Side-chain replacements in a minibinder against an Eisenbergiella response regulator

The target is a response regulator from Eisenbergiella, or possibly one domain of it: MEVVIFYDKEAEWYKQCMSEPETDCRLYFRPWEKVYENEWLEEGGPSLAAVVVNGAAGMNCCHEIRKRSRGLPVLWVSDQEGFLAESRRIPVQEFWTQPVSCRLLKRIIQCMLAEYRKSRPSG

The starting binder is: PSASEIEEIADRILRAYFAAIRRRRKRGGGKSEDEKARPEYAFFRMRQAIKAVIEALEEAMEEAQ

In silico complex, binder last:
């Protein structure tokens, strides 16, 4: 299974602590601006997208993901609780607020893959 | 408790959270917008509590090593 993680400058440190992916899950880190490109969707695309991006850029990233894929599970980690209502409108499957430790982020991703894989048969 | 046991507890807490959300979303179909919005606030506060608990467990795990 493949997970794309879109990040901004404040979240770049997650790349270092999550560089040891599990054998059944591959994590791909991309600067959030790459959401507008086609590369991350190639070869069937990911099983889950995580948006670890502060402010309105995170909201824009989530909107773009949802525009391109109606069924892709999305995790959004933001610095602003005020985006909760918008997260439901996009929608994203999970909206969490900073701080989120590297271990916690990894745990949330793993749980989401297990839960939402059941709702998307044949991948 | 060992680091391994603490990891298992953290995973079980998150799994229970996701199971509760899935069960609630199934039962929420056909509800008014106000009734739908009320559980989402509760789940948001639950996520905040879970974050605090898991971070405390992770800190305890580091001390156990």
């Amino acid at each position: 299974m493949e997970v794309v993680i879109f990040y901004d400058k404040e979240a770049e440190w997650y790349k270092q602590c999550m560089s040891e992916p599990e054998t059944d899950c591959r994590l791909y880190f991309r600067p959030w601006e790459k959401v507008y490109e086609n590369e991350w969707l190639e070869e069937g695309g990911p099983s889950l997208a995580a948006v670890v991006v502060n402010g309105a850029a995170g909201m824009n990233c989530c909107h773009e993901i949802r525009k391109r894929s109606r069924g892709l599970p999305v995790l959004w980690v933001s610095d602003q609780e005020g985006f909760l209502a918008e997260s439901r409108r996009i929608p994203v499957q999970e909206f969490w607020t900073q701080p989120v430790s590297c271990r916690l982020l990894k745990r949330i991703i793993q749980c989401m893959l297990a839960e939402y894989r059941k709702s998307r048969p044949s991948g | 408790p060992s680091a391994s046991e603490i990891e298992e507890i953290a995973d079980r807490i998150l799994r229970a959270y996701f199971a509760a959300i899935r069960r609630r979303r199934k039962r929420g179909g056909g509800k008014s917008e106000d009734e739908k919005a009320r559980p989402e606030y509760a789940f948001f506060r639950m996520r905040q509590a879970i974050k605090a608990v898991i971070e405390a467990l992770e800190e305890a795990m580091e001390e156990a090593q």

All structures and outcomes here are computed predictions rather than measurements, and real binding may differ.

Round 1. What happens when the starting binder takes L14V, F18K and K51L together? Result: predicted affinity falls sharply, and the variant cannot be placed reliably on the target. In the starting design, L14 and F18 on the binder's first helix cover a largely nonpolar target patch that includes W96, I108, C111 and M112. K51, on the second helix, hydrogen-bonds to the target's backbone at T97 and P99. The replacements shrink one nonpolar side chain, give another a charge and remove a hydrogen-bond donor, so any of them could be responsible. The starting design remains the current lead.

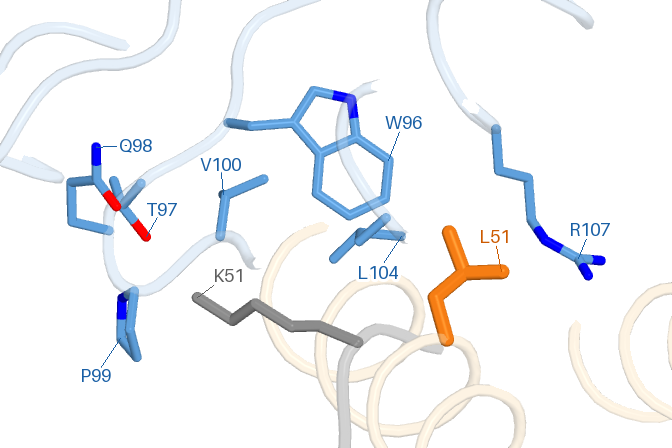
Binder replacement K51L is shown with the old side chain in gray, the new one in orange, and target residues including T97, P99 and L104 in blue. These views use one predicted model apiece and draw its polar contacts as dashes; only those that persist from model to model count as bonds in the text.

Round 2. How does the binder fare with F18V, E55R and E62I? Result: predicted binding is much weaker, with no dependable model of the complex. The two binder glutamates only graze the target, whereas F18 lies against its E94, C111 and M112. Losing that large ring is a plausible cause, although the changes in charge may also matter.

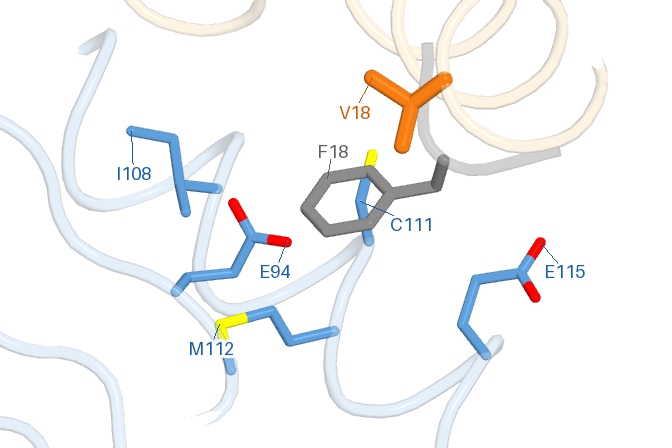
F18V is overlaid on the earlier design's pose, near target E94, C111 and M112.

Round 3. What do the larger side chains of A10L and I50F bring? Result: they are predicted to impair binding severely. In the current lead, A10 rests against target R107, and I50 just reaches target W96. Extra bulk might crowd these sites or disturb the binder's own packing, but the variant's position is too uncertain to tell.

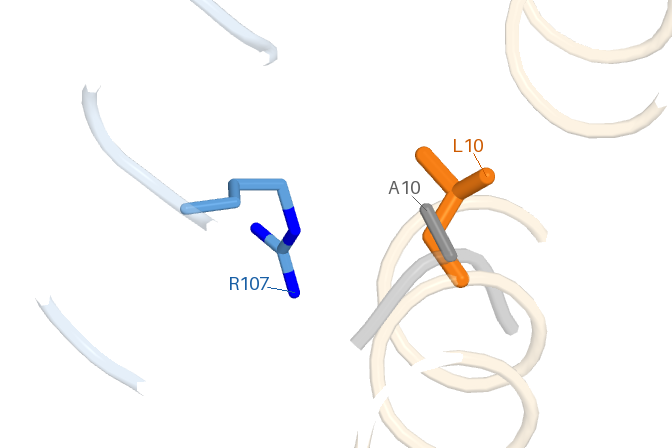
A10L is shown beside target R107.

Round 4. What follows from R25L and E58T? Result: predicted affinity falls, and no trustworthy arrangement of the two chains emerges. The binder's original R25 hydrogen-bonds to target Y116 and the backbone of Q93. Its E58 hydrogen-bonds to target S101 and forms a salt bridge with R107. Leucine's side chain cannot hydrogen-bond, and threonine is short and uncharged, so lost polar contacts are a likely explanation.

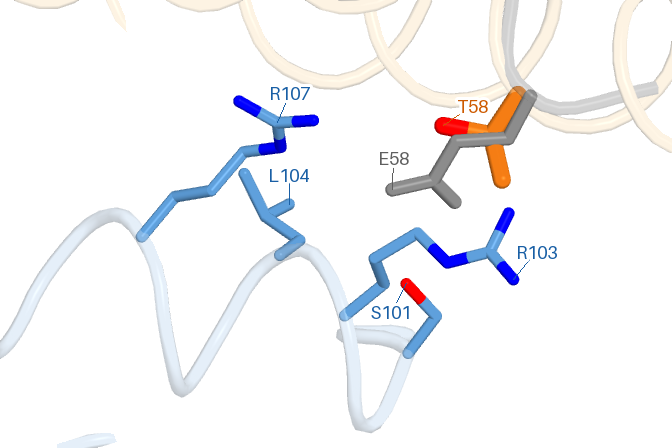
E58T appears with target S101, R103 and R107.

Round 5. What if the binder carries Q48K and E58Q? Result: predicted binding is weaker. Binder position 48 trades a hydrogen bond to target T97 for a salt bridge with E81. The neutral Q58 only skims target R103 and R107, and nearby binder residues I54 and M61 lose their contacts with target L104 and R103. As in round 4, this suggests that the target's arginine pair favors an acidic partner, though neither round isolates that effect.

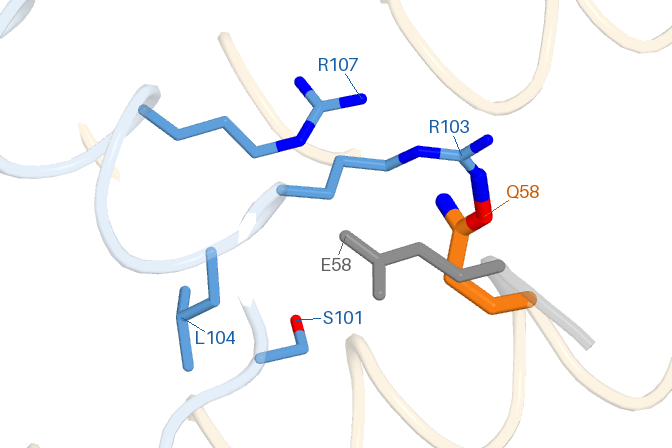
E58Q is drawn with target S101, R103, L104 and R107.

Round 6. Where does pairing E7Y with F18V take the design? Result: predicted affinity falls steeply, leaving the binder without a well-defined placement. Tyrosine removes the charge that pairs binder E7 with target R107, and valine again replaces the ring beside target C111 and M112. The recurrence casts suspicion on F18V without proving it responsible.

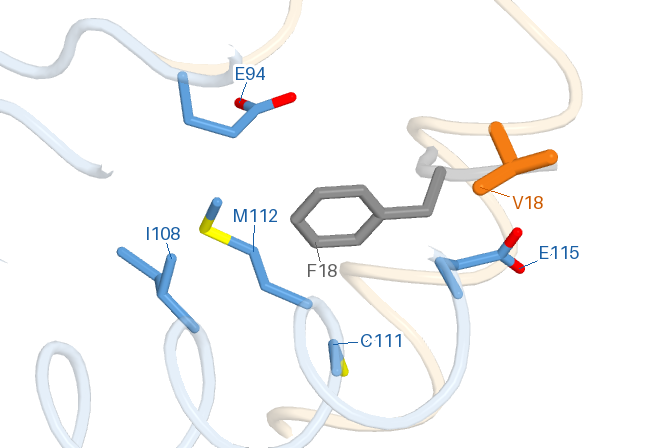
F18V, superimposed on the earlier design's pose, is shown with target I108, C111 and M112.

Round 7. How do E7A and R22F affect the complex? Result: the pair is predicted to impair binding greatly, and the variant's contacts cannot be read with confidence. In the current lead, E7 forms a salt bridge with target R107, and R22 forms one with target E115. Neither nonpolar replacement can do the same, which probably contributes to the loss.

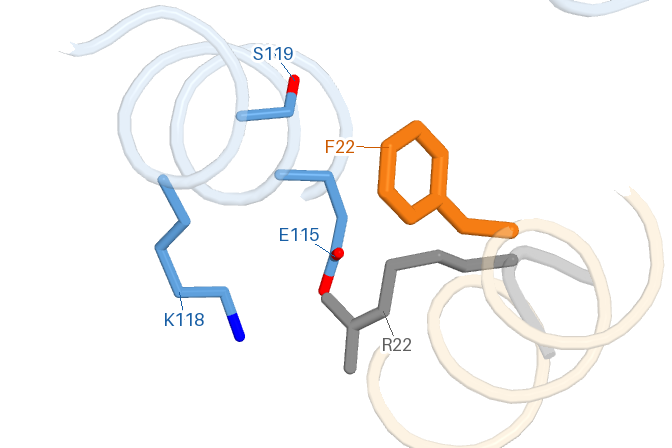
R22F is shown near target E115, K118 and S119.

Round 8. What comes of S2T with E7V? Result: predicted affinity falls, so the starting design is still the current lead. Binder position 2 lies in a loop and has no lasting target contact in either form. V7 gives up the salt bridge to target R107, and contacts from binder A10, L14 and R25 also disappear. Position 7 therefore seems the likelier cause.

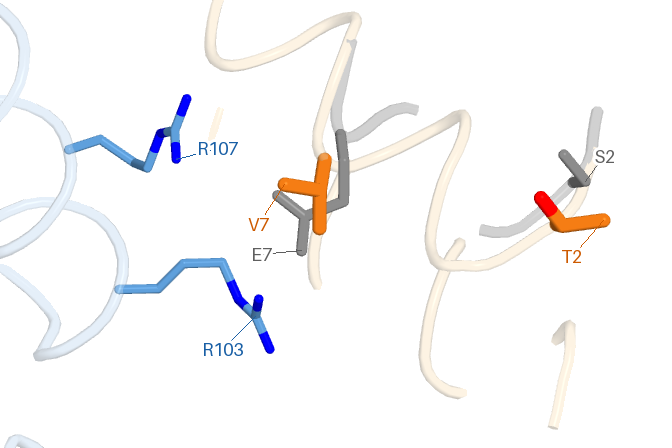
E7V and S2T are shown with target R103 and R107.

Round 9. What is the effect of F44H, K51R and E58D, all on the second helix? Result: predicted binding is stronger, and this variant becomes the current lead. H44 gives up phenylalanine's contacts with target F95 and T97 but adds a hydrogen bond to E81. R51 keeps the hydrogen bonds to the target's backbone at T97 and P99, and now also lies against P99. D58 loses the hydrogen bond to target S101 but forms salt bridges with both R103 and R107. Better-matched polar contacts may explain the gain, though no single replacement can take the credit.

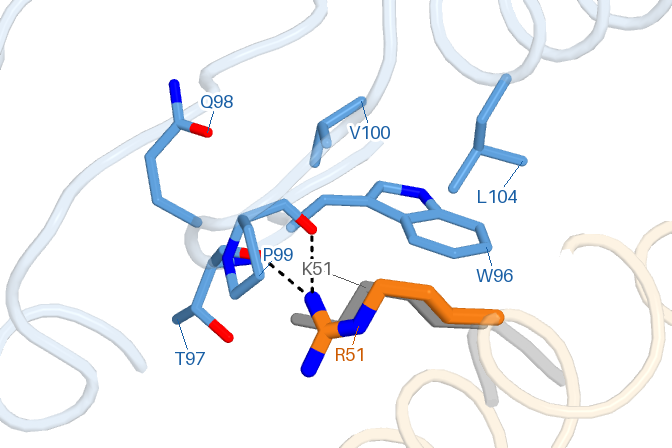
K51R appears beside target T97, P99 and L104.

Round 10. How does this lead respond to L14V and Y41E? Result: predicted affinity is essentially unchanged, and neither replacement is kept. V14 still touches target R107 and C111 but no longer reaches W96, while E41 gives up tyrosine's contact with target L84. Elsewhere, binder I50 settles against target W96 and binder F18 against target I108, which may compensate.

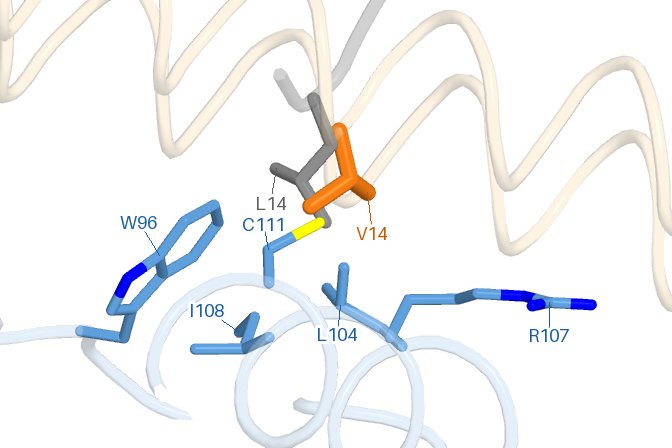
L14V is drawn among target W96, R107, I108 and C111.

Round 11. What happens when E33D and E55D shorten two acidic side chains? Result: predicted affinity rises, and both replacements enter the current lead. Binder position 33 has no persistent target contact before or after. Position 55 merely shifts from a glancing contact with target P99 to one with S101. The contacts do not explain this gain.

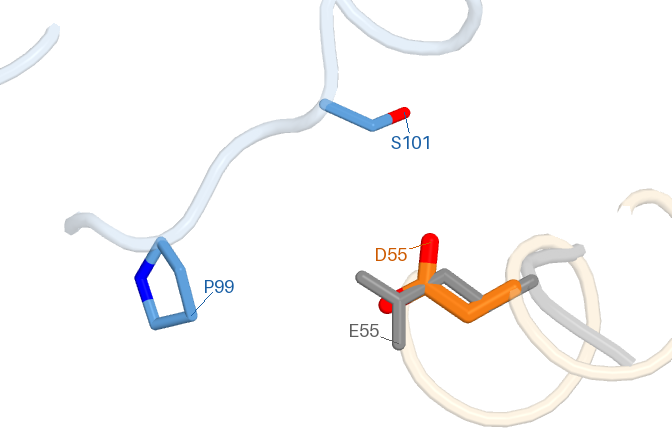
E55D is shown with target P99 and S101.

Round 12. What about A16G together with I54V? Result: they are predicted to impair binding and are set aside. Binder position 16 stays out of the interface, and V54 meets target L104 just as isoleucine does. Glycine and valine both favor helices less than the residues they replace, so the cost may lie in the binder's own structure.

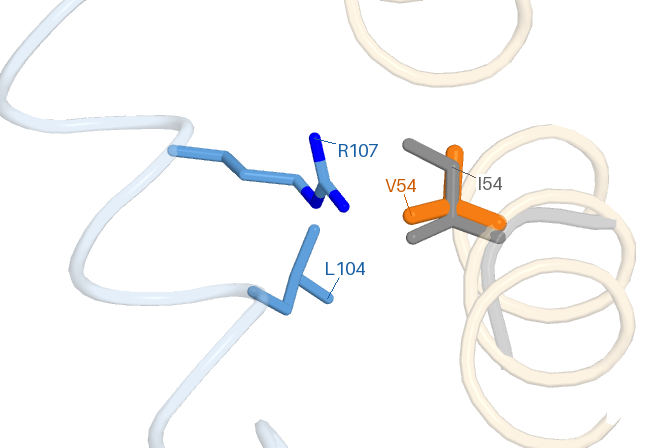
I54V appears next to target L104 and R107.

Round 13. How does L14V behave alongside K36E? Result: predicted binding is weaker, and the current lead stands. V14 again loses target W96, while binder position 36 makes no regular target contact with either charge. New salt bridges, from binder D11 to target R107 and binder R25 to target E94, do not rescue the variant. Since L14V is tolerated in round 10, its effect may depend on the rest of the sequence, or the charge reversal may be at fault.

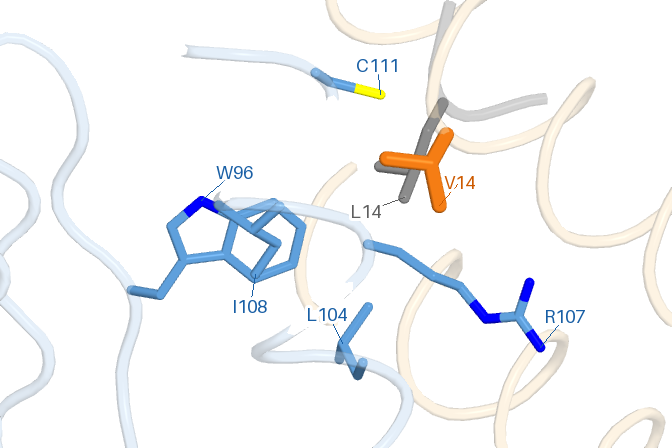
L14V is shown with target W96, L104, R107 and C111.

Round 14. What do F18I and E40L do? Result: predicted affinity falls, and both are discarded. I18 retains target C111 and M112 but exchanges contact with E94 for E115, and the neighboring binder Y17 loses its hydrogen bond to target E94. L40 nestles against target L84, A85 and R88 but cannot form glutamate's salt bridge with R88. The added packing apparently does not repay the lost ring and polar contacts.

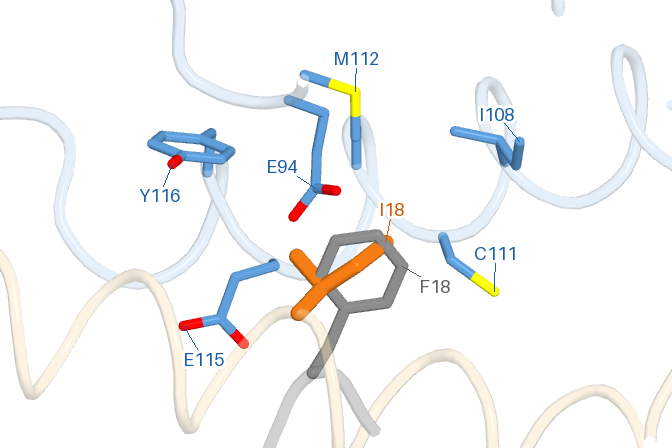
F18I is drawn with target E94, C111, M112 and E115.

Round 15. What happens when Y41E is combined with Q48H? Result: the pair is predicted to improve binding and joins the current lead. Neither new side chain holds a steady contact, whereas Y41 touches target L84 and Q48 brushes target E81 in the previous lead. Elsewhere, binder D11 and R25 gain salt bridges with target R107 and E115, and binder I50 takes over from L14 against target W96. Binder H44 loses target L84, and binder R25 loses its hydrogen bond to the target's Q93 backbone. The benefit may be indirect, arising from a small resettling of the helices.

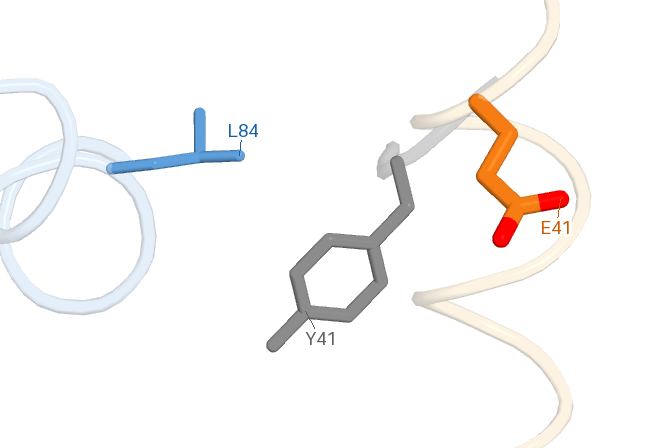
Y41E is shown beside target L84.

Round 16. How does the design fare with L14V and I50V? Result: predicted binding is far weaker, so neither is carried forward. V14 still meets target R107 and C111, and V50 still meets target W96. However, binder R25 and E40 lose their salt bridges with target E115 and R88, even as other contacts appear. Trimming two nonpolar side chains may change how the helices sit on the target.

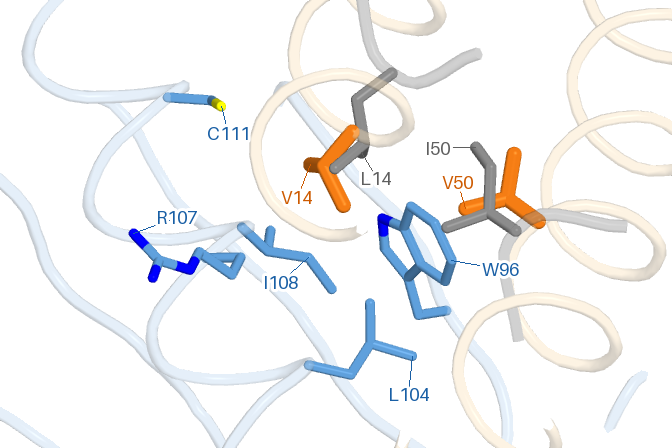
L14V and I50V appear with target W96, R107 and C111.

Round 17. What does L14V do in the company of V53A? Result: predicted affinity falls a long way, and the current lead is retained. V14 keeps target R107 and C111, and binder position 53 has no stable target contact in either form. Binder L57 loses target R103, while binder E7 and A10 gain contacts. These shifts hardly explain so large a drop, and looser packing within the binder is one possibility.

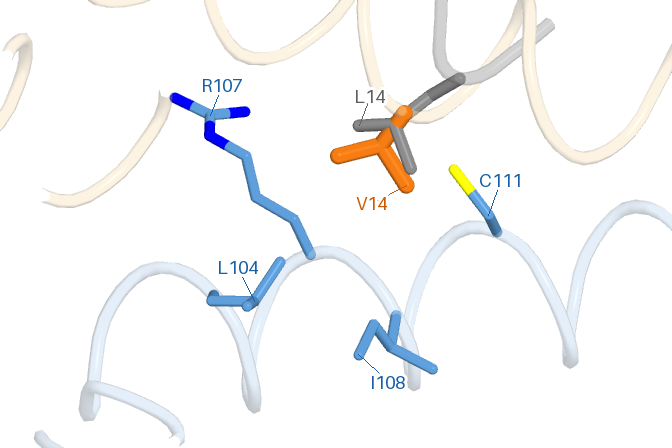
L14V is drawn near target L104, R107, I108 and C111.

The best design overall comes from round 15 and carries E33D, Y41E, F44H, Q48H, K51R, E55D and E58D. Its predicted binding is far stronger than that of the starting design, and its interface is modelled with confidence. Its sequence is: PSASEIEEIADRILRAYFAAIRRRRKRGGGKSDDEKARPEEAFHRMRHAIRAVIDALDEAMEEAQ

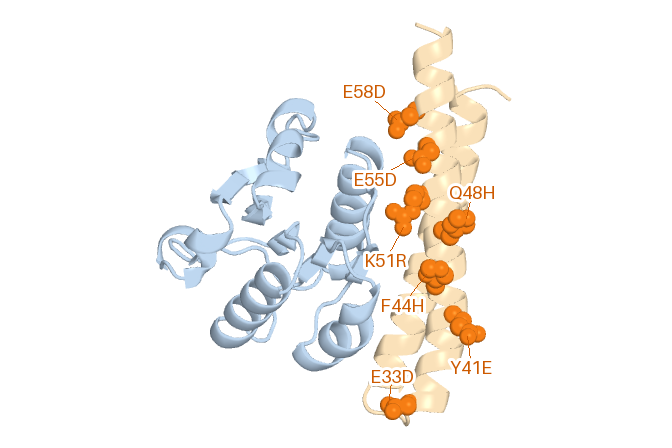
The whole final complex shows the target in pale blue, the binder in pale orange, and side chains that differ from the start as orange spheres.

What, then, does this target want from a binder? The predictions favor a nonpolar center with substantial side chains. Binder L14 and F18 together cover target C111 and M112, binder Y17 and I50 meet target W96, and binder I54, L57 and M61 line the target's R103 and L104.

Around that center, they favor complementary charges and hydrogen bonds. Acidic binder residues at 11, 40 and 58 face target R107, R88 and R103, respectively, and arginines at 22 and 25 face target E115. Binder Y17 hydrogen-bonds to target E94, and a long basic side chain at binder position 51 reaches the target's backbone at T97 and P99. Binder positions 41 and 44 accept more polar residues in place of tyrosine and phenylalanine.

The predictions disfavor replacing binder F18 with a smaller or charged residue, removing the charge at 7, 22, 25, 40, 51 or 58, adding bulk at 10 and 50 together, and shrinking two nonpolar side chains at once. Because every round combines replacements, each of these preferences is an inference from the pattern of results.